Target, a bacterial DUF982 domain-containing protein: MDPDRRRSAPQPRVSIVPETQGFAIYVDKELVLAVPDELDAHHWAKHVVECVNAGETRAAVIRQQLPRVCEAARRHNLHTGYYPSEP

Starting binder, a nanobody (VHH) of 124 residues: QVQLQQSGGGLVQAGGSLRLSCAASGRTDVLSMMGWFRQAPGKEREFVGGINLVTGSTTYADSVRGRFTISRDDAKATVYLQMNSLKPEDTAVYYCATTRFLYKTFAESNFDIWGQGTQVTVSS

Backbone model:
């Protein structure tokens, strides 16, 4: 661990939450997108994770970027993390 | 927790125009799709057109393509159906409907929140 480097705010967590009609994708507690199919939820969550890893934390902004490749993620050469939330 | 209020219907002569409004209240920032449907007396309800609220993409039934246009005002959480070149066969009760879930199609069963309906009557 680098003791001299600290984040000023926590990293947001991407989660997939099952619901009666489908699956909801959150960044922390803010809904980004809900979809009926579990495989589609994982697909979209991957893109949400890419945007978060590129530094975007606002769910409404991430939602607007989902139809397109997140430009910041392409520039960072990062491996995306996936953190599903299970009950 | 989301409610839809419709307005803008009425009586118009063939060839005329009307604009329908569908205003959402409540947690409107979570809505993913809006659809317009219509039901004429004695007929099944049919799809008219819809908008993907995530992408802005619109889709129309063949019977209205080129004559009807869907638009939105995000600040008012309102979707509009502009109906031009109206024909007597467009006479129906028009419904708007929405859902939180981003489906791949505008099938009627995908929508769980419905407006109250508004009558459109096109006289010949």
């Amino acid at each position: 661990m680098d003791p001299d480097r600290r984040r000023s705010a926590p990293q947001p967590r991407v989660s997939i939450v099952p619901e009666t009609q489908g699956f909801a994708i959150y960044v922390d507690k803010e809904l980004v997108l809900a979809v009926p199919d579990e495989l589609d939820a994982h697909h979209w969550a991957k893109h949400v994770v890419e945007c978060v890893n590129a530094g975007e934390t606002r769910a409404a902004v991430i939602r607007q970027q989902l139809p397109r490749v997140c430009e910041a993620a392409r520039r960072h050469n990062l491996h995306t993390g996936y953190y599903p939330s299970e009950p | 927790q989301v409610q839809l209020q419709q307005s803008g219907g009425g009586l118009v002569q063939a060839g005329g125009s009307l604009r329908l409004s569908c205003a959402a209240s409540g947690r409107t920032d979570v809505l993913s799709m809006m659809g317009w449907f219509r039901q004429a007396p004695g007929k099944e309800r049919e799809f008219v057109g819809g908008i993907n609220l995530v992408t802005g993409s619109t889709t129309y039934a063949d019977s209205v393509r080129g004559r009807f246009t869907i638009s939105r005002d995000d600040a008012k959480a309102t979707v509009y159906l502009q109906m031009n070149s109206l024909k007597p066969e467009d006479t129906a009760v028009y419904y708007c409907a929405t859902t939180r879930f981003l489906y791949k199609t505008f099938a009627e069963s995908n929508f769980d929140i419905w407006g109250q309906g508004t009558q459109v009557t096109v006289s010949s």

The site combined strand residues of the target, including E19 and the stretch from L31 to V35, with neighbouring loops and helices. The starting nanobody engaged it mainly through CDR3. Binder R100 and K104 formed salt bridges with target E19 and D40, respectively, while binder F101, L102 and Y103 lay along target L33 to P36. From CDR1, the backbone of binder L31 made a hydrogen bond to target R63.

All structures and binding effects described here were computed, and none was measured. Residues are numbered sequentially along each chain, without an antibody numbering scheme. Mutations are always in the binder, and each design was compared with the baseline, the best design up to that point.

## Design 1: V54E

V54E gave a poorer predicted binder than the starting nanobody. In CDR2, the valine had only grazed target L33, R63 and P67. The glutamate formed a salt bridge with target R63, but binder L102 lost its packing against target L33. An ion pair may not have repaid the cost of bringing a carboxylate into partly nonpolar surroundings. The starting sequence remained the baseline.

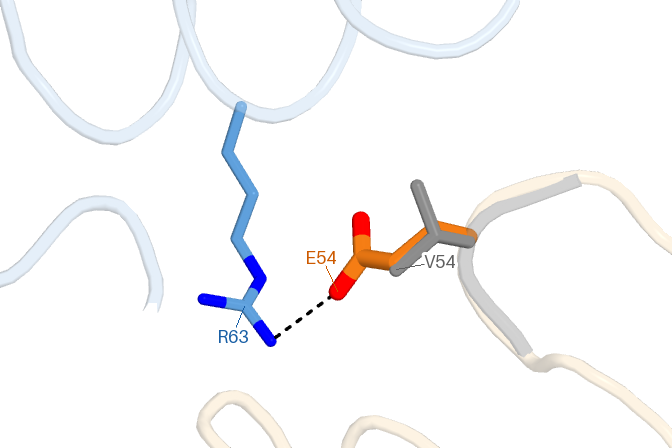
V54E beside target R63, with the old binder laid onto the new pose; in the close-ups the old side chain is gray, the new one orange and target residues blue. Here and below, any dashes link polar atoms that lie close in one sampled model; the text counts only contacts that most of the models share.

## Design 2: T55L

With T55L, the nanobody was predicted to bind more tightly. This CDR2 threonine had made only marginal contact with target P67, whereas leucine settled against the helical target residues W44 and C70. A longer, wholly nonpolar side chain suits an indole ring and a cysteine, and it probably buried hydrophobic surface that threonine could not reach. T55L was carried forward into the baseline.

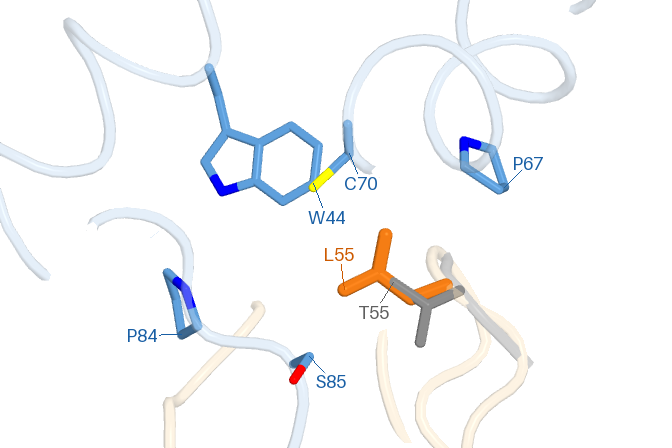
T55L among target W44, P67, C70, P84 and S85, with the old binder laid onto the new pose.

## Design 3: Y103W

Y103W left predicted binding about the same. Tyrosine at this CDR3 position had rested against target P36, and tryptophan did likewise. Proline packs well against the face of an aromatic ring, which either residue could supply, and the larger ring found no further partner. The baseline kept Y103.

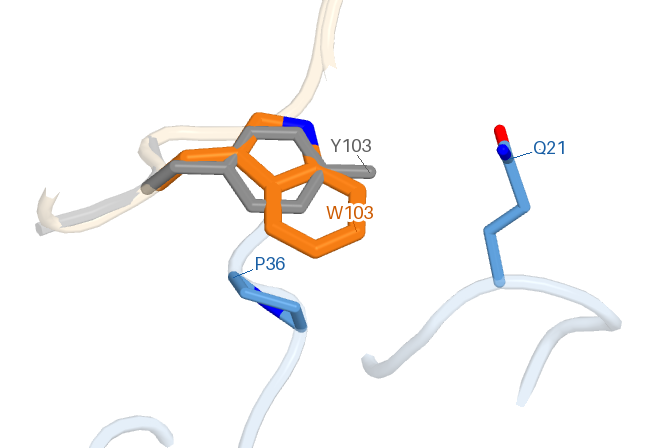
Y103W with target Q21 and P36.

## Design 4: L55W

The L55W design was predicted to bind about as tightly as the baseline. Tryptophan retained leucine's contact with target W44 and exchanged target C70 for P67 and Y83. Next to it, binder V54 lost its contact with target L66. The patch evidently had room for a large aromatic group, but the gains and losses appeared to cancel, and L55 stayed.

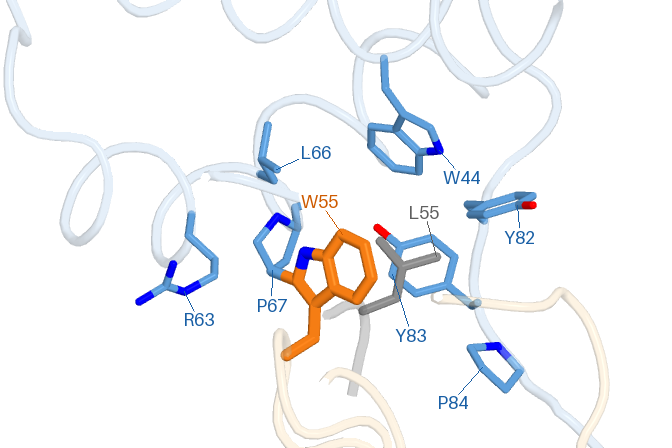
L55W with target W44, R63, L66, P67, Y82, Y83 and P84.

## Design 5: V54L

V54L made no appreciable difference to predicted binding. In the current baseline, V54 sat against target W44 and L66; leucine touched target W44 and R63 instead. Binder L55 lost its contact with target W44, while binder F47 and T59 picked up target P87 and E86, respectively. The longer side chain seemed to redistribute the packing without improving it, and the mutation was not kept.

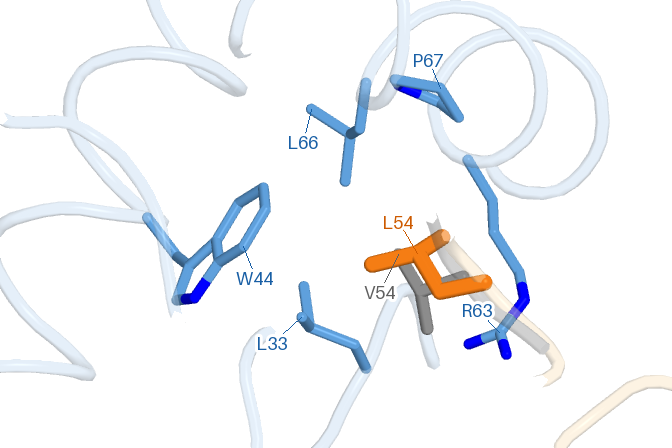
V54L with target L33, W44, R63, L66 and P67.

## Design 6: V54I

V54I was neither a better nor a poorer predicted binder. Isoleucine, branched at the beta carbon like valine, preserved the contacts with target W44 and L66 and also reached target R63. That addition brought no evident benefit. Valine, leucine and isoleucine were thus roughly interchangeable here, which, together with the earlier glutamate result, suggested that nonpolar character mattered more than exact shape. V54 was retained.

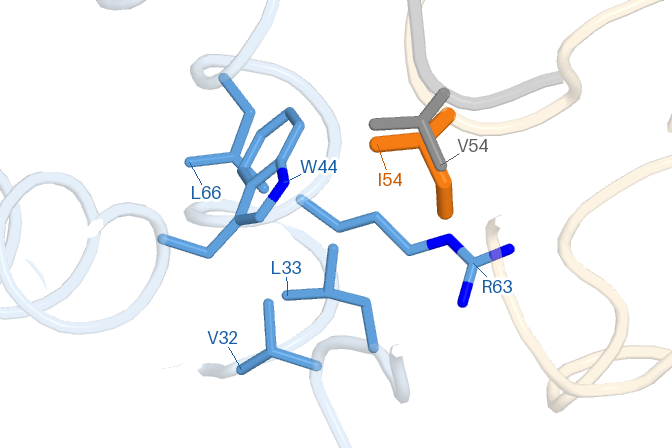
V54I with target V32, L33, W44, R63 and L66.

## Design 7: S32L

S32L was predicted to bind far more weakly. The CDR1 serine had lain at the edge of contact with target A34 and R63. Leucine packed against target L33, but the backbone hydrogen bond from binder L31 to target R63 disappeared, as did the contact between binder L55 and target W44.

New contacts arose in the target's C-terminal region: binder N52 met target P84, and binder K104 touched target G81 and made a backbone hydrogen bond with target S85. Such scattered changes suggested that the bulkier side chain had shifted the nanobody into a less favorable fit. The baseline kept S32.

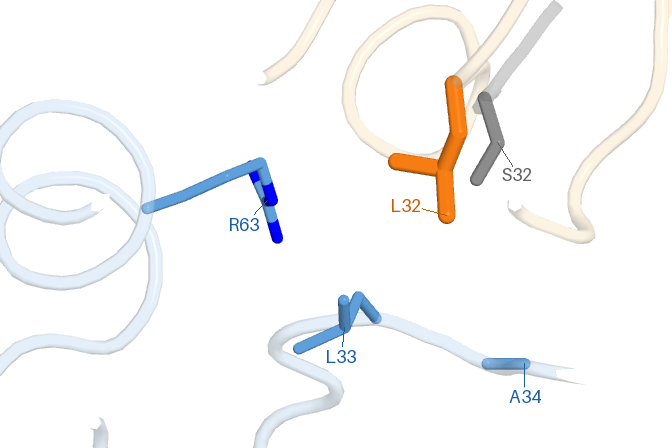
S32L with target L33, A34 and R63.

## Design 8: V30G

V30G produced a better predicted binder. The CDR1 valine had packed against target L31, while glycine, with no side chain, only brushed target L31 and R63. The contacts did not explain the gain. Glycine allows backbone angles that valine disfavors and may have let the loop sit more comfortably, but this was only a possibility. The baseline became V30G/T55L.

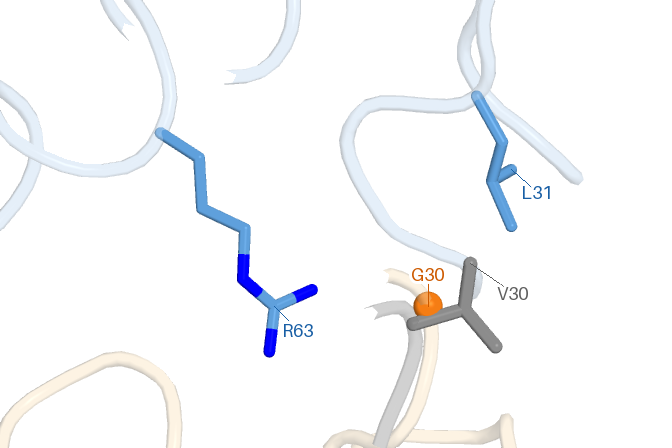
V30G with target L31 and R63.

## Design 9: T105I

T105I made the nanobody a poorer predicted binder. In CDR3, the threonine had touched P87, the last residue of the target chain. Isoleucine made no lasting contact with the target, and the neighbouring binder F106 also lost its hold on target P87. The added hydrophobic bulk found nothing to cover and may have disturbed this part of the loop. T105 stayed in place.

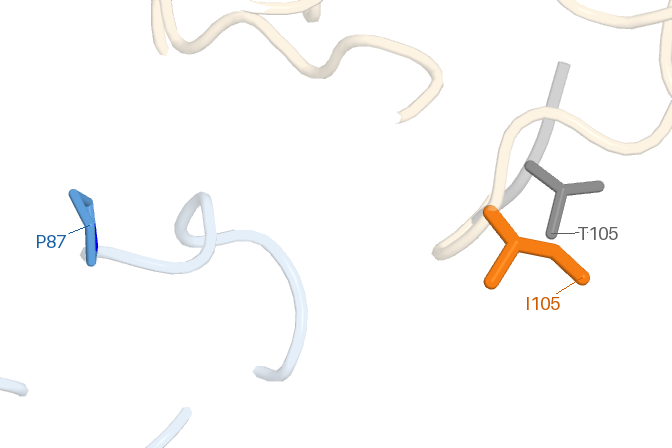
T105I with target P87.

## Design 10: R100Y

The R100Y design was predicted to bind much more weakly than the baseline. Arginine at this CDR3 position had formed a salt bridge with target E19. Tyrosine, being uncharged, could not replace it and made only glancing contact with target L31 and A34. Binder V54 and L55 both lost target W44, and binder F101 lost target P36. The ion pair therefore seemed to help hold the wider interface in position, and R100 was kept.

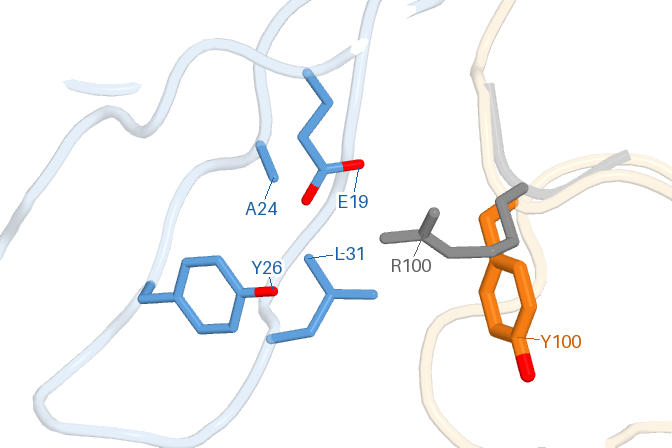
R100Y with target E19, A24, Y26 and L31.

## Design 11: S32A

Predicted binding was essentially unchanged by S32A. Serine had been in faint contact with target A34 and R63, and alanine remained just within reach of R63. Binder T105 lost its contact with target P87 at no apparent cost. Since removing the hydroxyl was tolerated and leucine was not, small size was probably the main requirement at position 32. The baseline was left as it was.

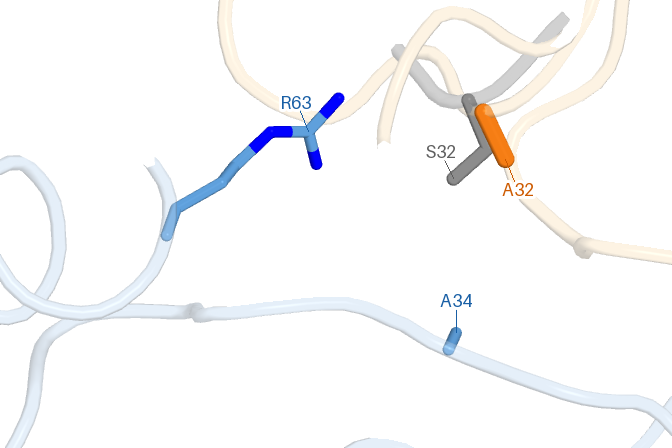
S32A with target A34 and R63.

## Design 12: T58I

T58I was an equally good predicted binder, with no clear change in either direction. The CDR2 threonine had only skimmed target E86, and isoleucine had no persistent partner at all. Contacts from binder V54 to target W44 and from binder T105 to target P87 also dropped out. Position 58 appeared to lie on the rim of the interface, where a hydrophobic group had little to bury. The mutation was not carried forward.

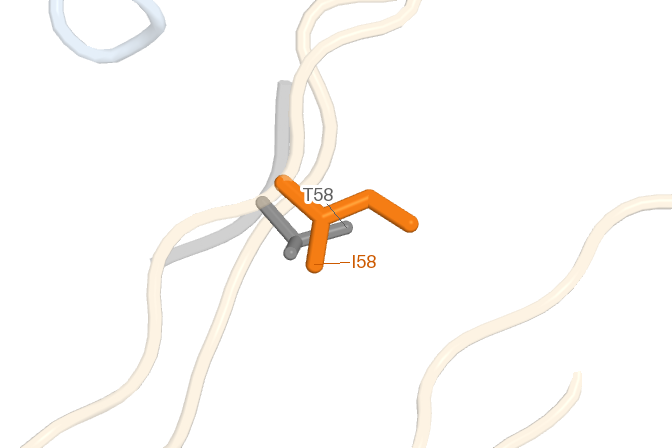
T58I, with no target residue close enough to be drawn.

## Design 13: T105Q

With T105Q, predicted binding stayed level with the baseline. Glutamine gave up threonine's contact with target P87 and formed no stable replacement. Loss of that contact was therefore unlikely to explain the T105I result by itself. Unlike isoleucine, glutamine is comfortable in solvent, and it did not cost binder F106 its contact with target P87; either difference could have mattered. The baseline retained T105.

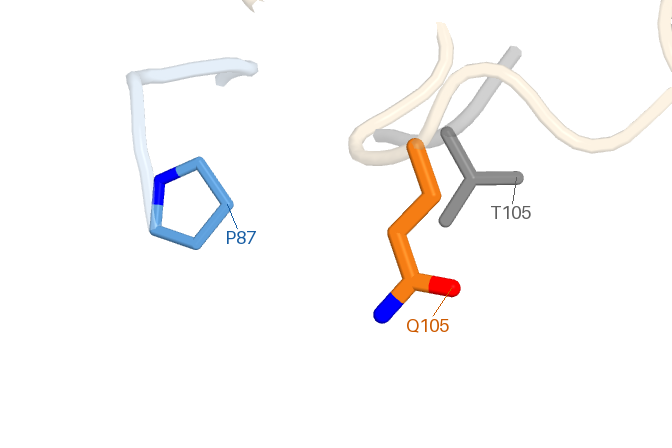
T105Q with target P87.

## Design 14: R100N

R100N was a far poorer predicted binder. Asparagine, short and neutral, lost the salt bridge to target E19 and only grazed target A34, while binder F106 came away from target P87. A large aromatic residue and a small polar one had now both fared badly here. Both removed the ion pair, which pointed to arginine's positive charge and reach as the important properties. R100 remained.

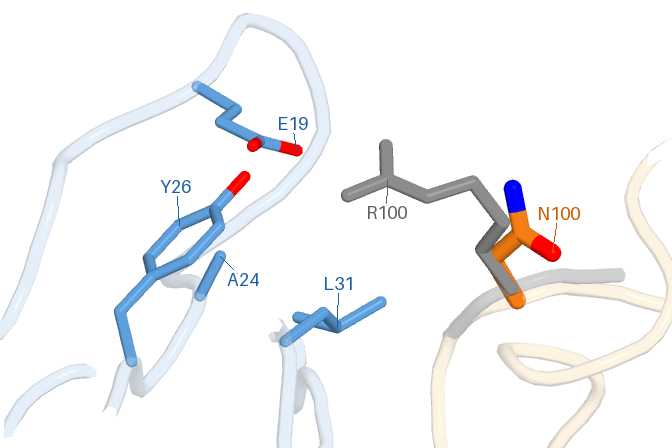
R100N with target E19, A24, Y26 and L31.

## Design 15: F101Y

The F101Y design was predicted to bind more tightly than the baseline. This CDR3 phenylalanine had nestled against target Q21, G22, A34, V35 and P36. Tyrosine kept that packing except for P36, and its hydroxyl added a hydrogen bond to target E19, the same glutamate that paired with binder R100. The gain most likely came from placing a donor beside the carboxylate while preserving the ring's fit. F101Y joined the baseline.

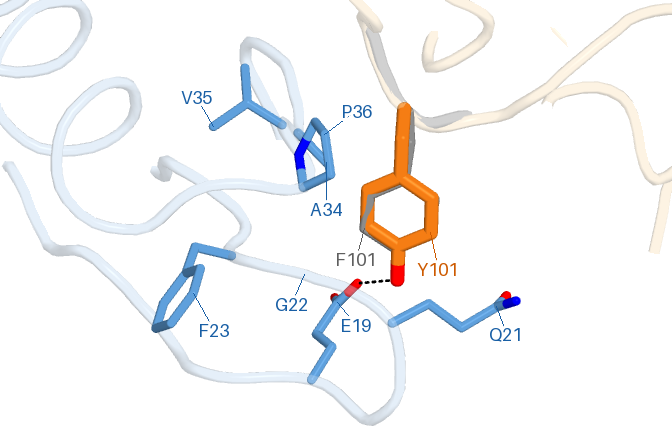
F101Y with target E19, Q21, G22, F23, A34, V35 and P36.

## Design 16: Y101E

Y101E was predicted to bind far more weakly. The variant could not be placed on the target with confidence, so no contacts could be assigned to the glutamate. The mutation removed the ring that had covered target Q21, G22, A34 and V35, along with the hydroxyl bonded to target E19. In the earlier pose it would also have brought a negative charge near E19, so lost packing and repulsion were both plausible causes. Y101 was kept.

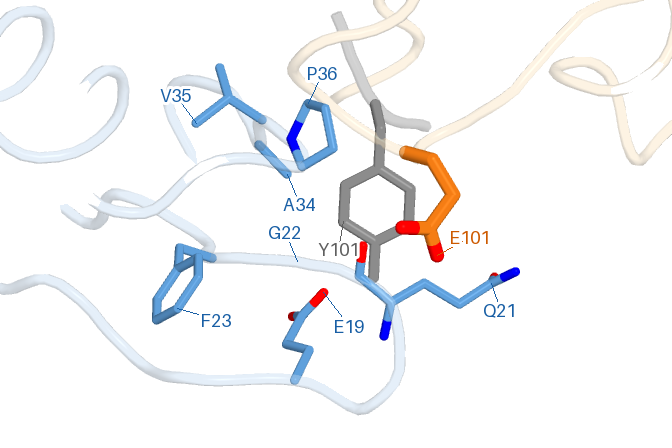
Y101E laid onto the earlier design's pose, with target E19, Q21, G22, F23, A34, V35 and P36.

## The final design and what the target favored

The best design was V30G/T55L/F101Y, a far better predicted binder than the starting nanobody, with a confidently modelled interface.

Final sequence: QVQLQQSGGGLVQAGGSLRLSCAASGRTDGLSMMGWFRQAPGKEREFVGGINLVLGSTTYADSVRGRFTISRDDAKATVYLQMNSLKPEDTAVYYCATTRYLYKTFAESNFDIWGQGTQVTVSS

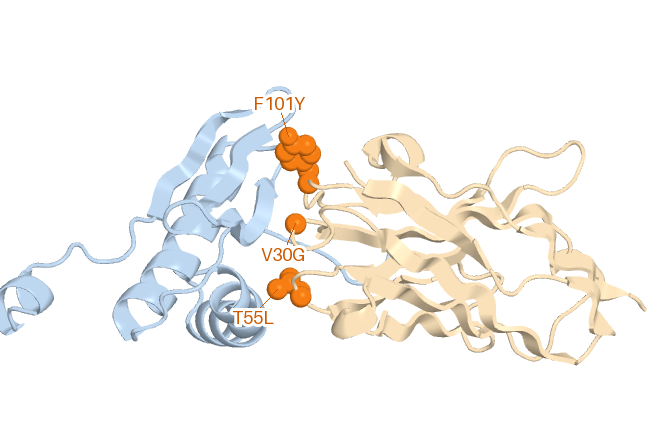
The whole final complex, with the target pale blue, the binder pale orange and the side chains that differ from the start shown as orange spheres.

The predictions favored a CDR3 anchored at target E19, with arginine at binder position 100 and an aromatic ring at 101, preferably tyrosine for its hydrogen bond. Beyond these, binder L102 made a backbone hydrogen bond with target A34 and touched target W44 and Y83, and binder K104 paired with target D40, though neither position was varied. At binder position 103, tyrosine and tryptophan served equally against target P36.

In CDR2, the predictions favored hydrophobic cover for the patch around target W44, L66 and C70: an aliphatic residue at binder position 54 and leucine or tryptophan at 55. In CDR1, they favored glycine over valine at 30 and a small residue at 32, near the backbone hydrogen bond from binder L31 to target R63.

The changes to avoid, by these predictions, were neutral replacements for binder R100, glutamate at 54 or 101, bulk at 32 and isoleucine at 105, where threonine or glutamine was tolerated.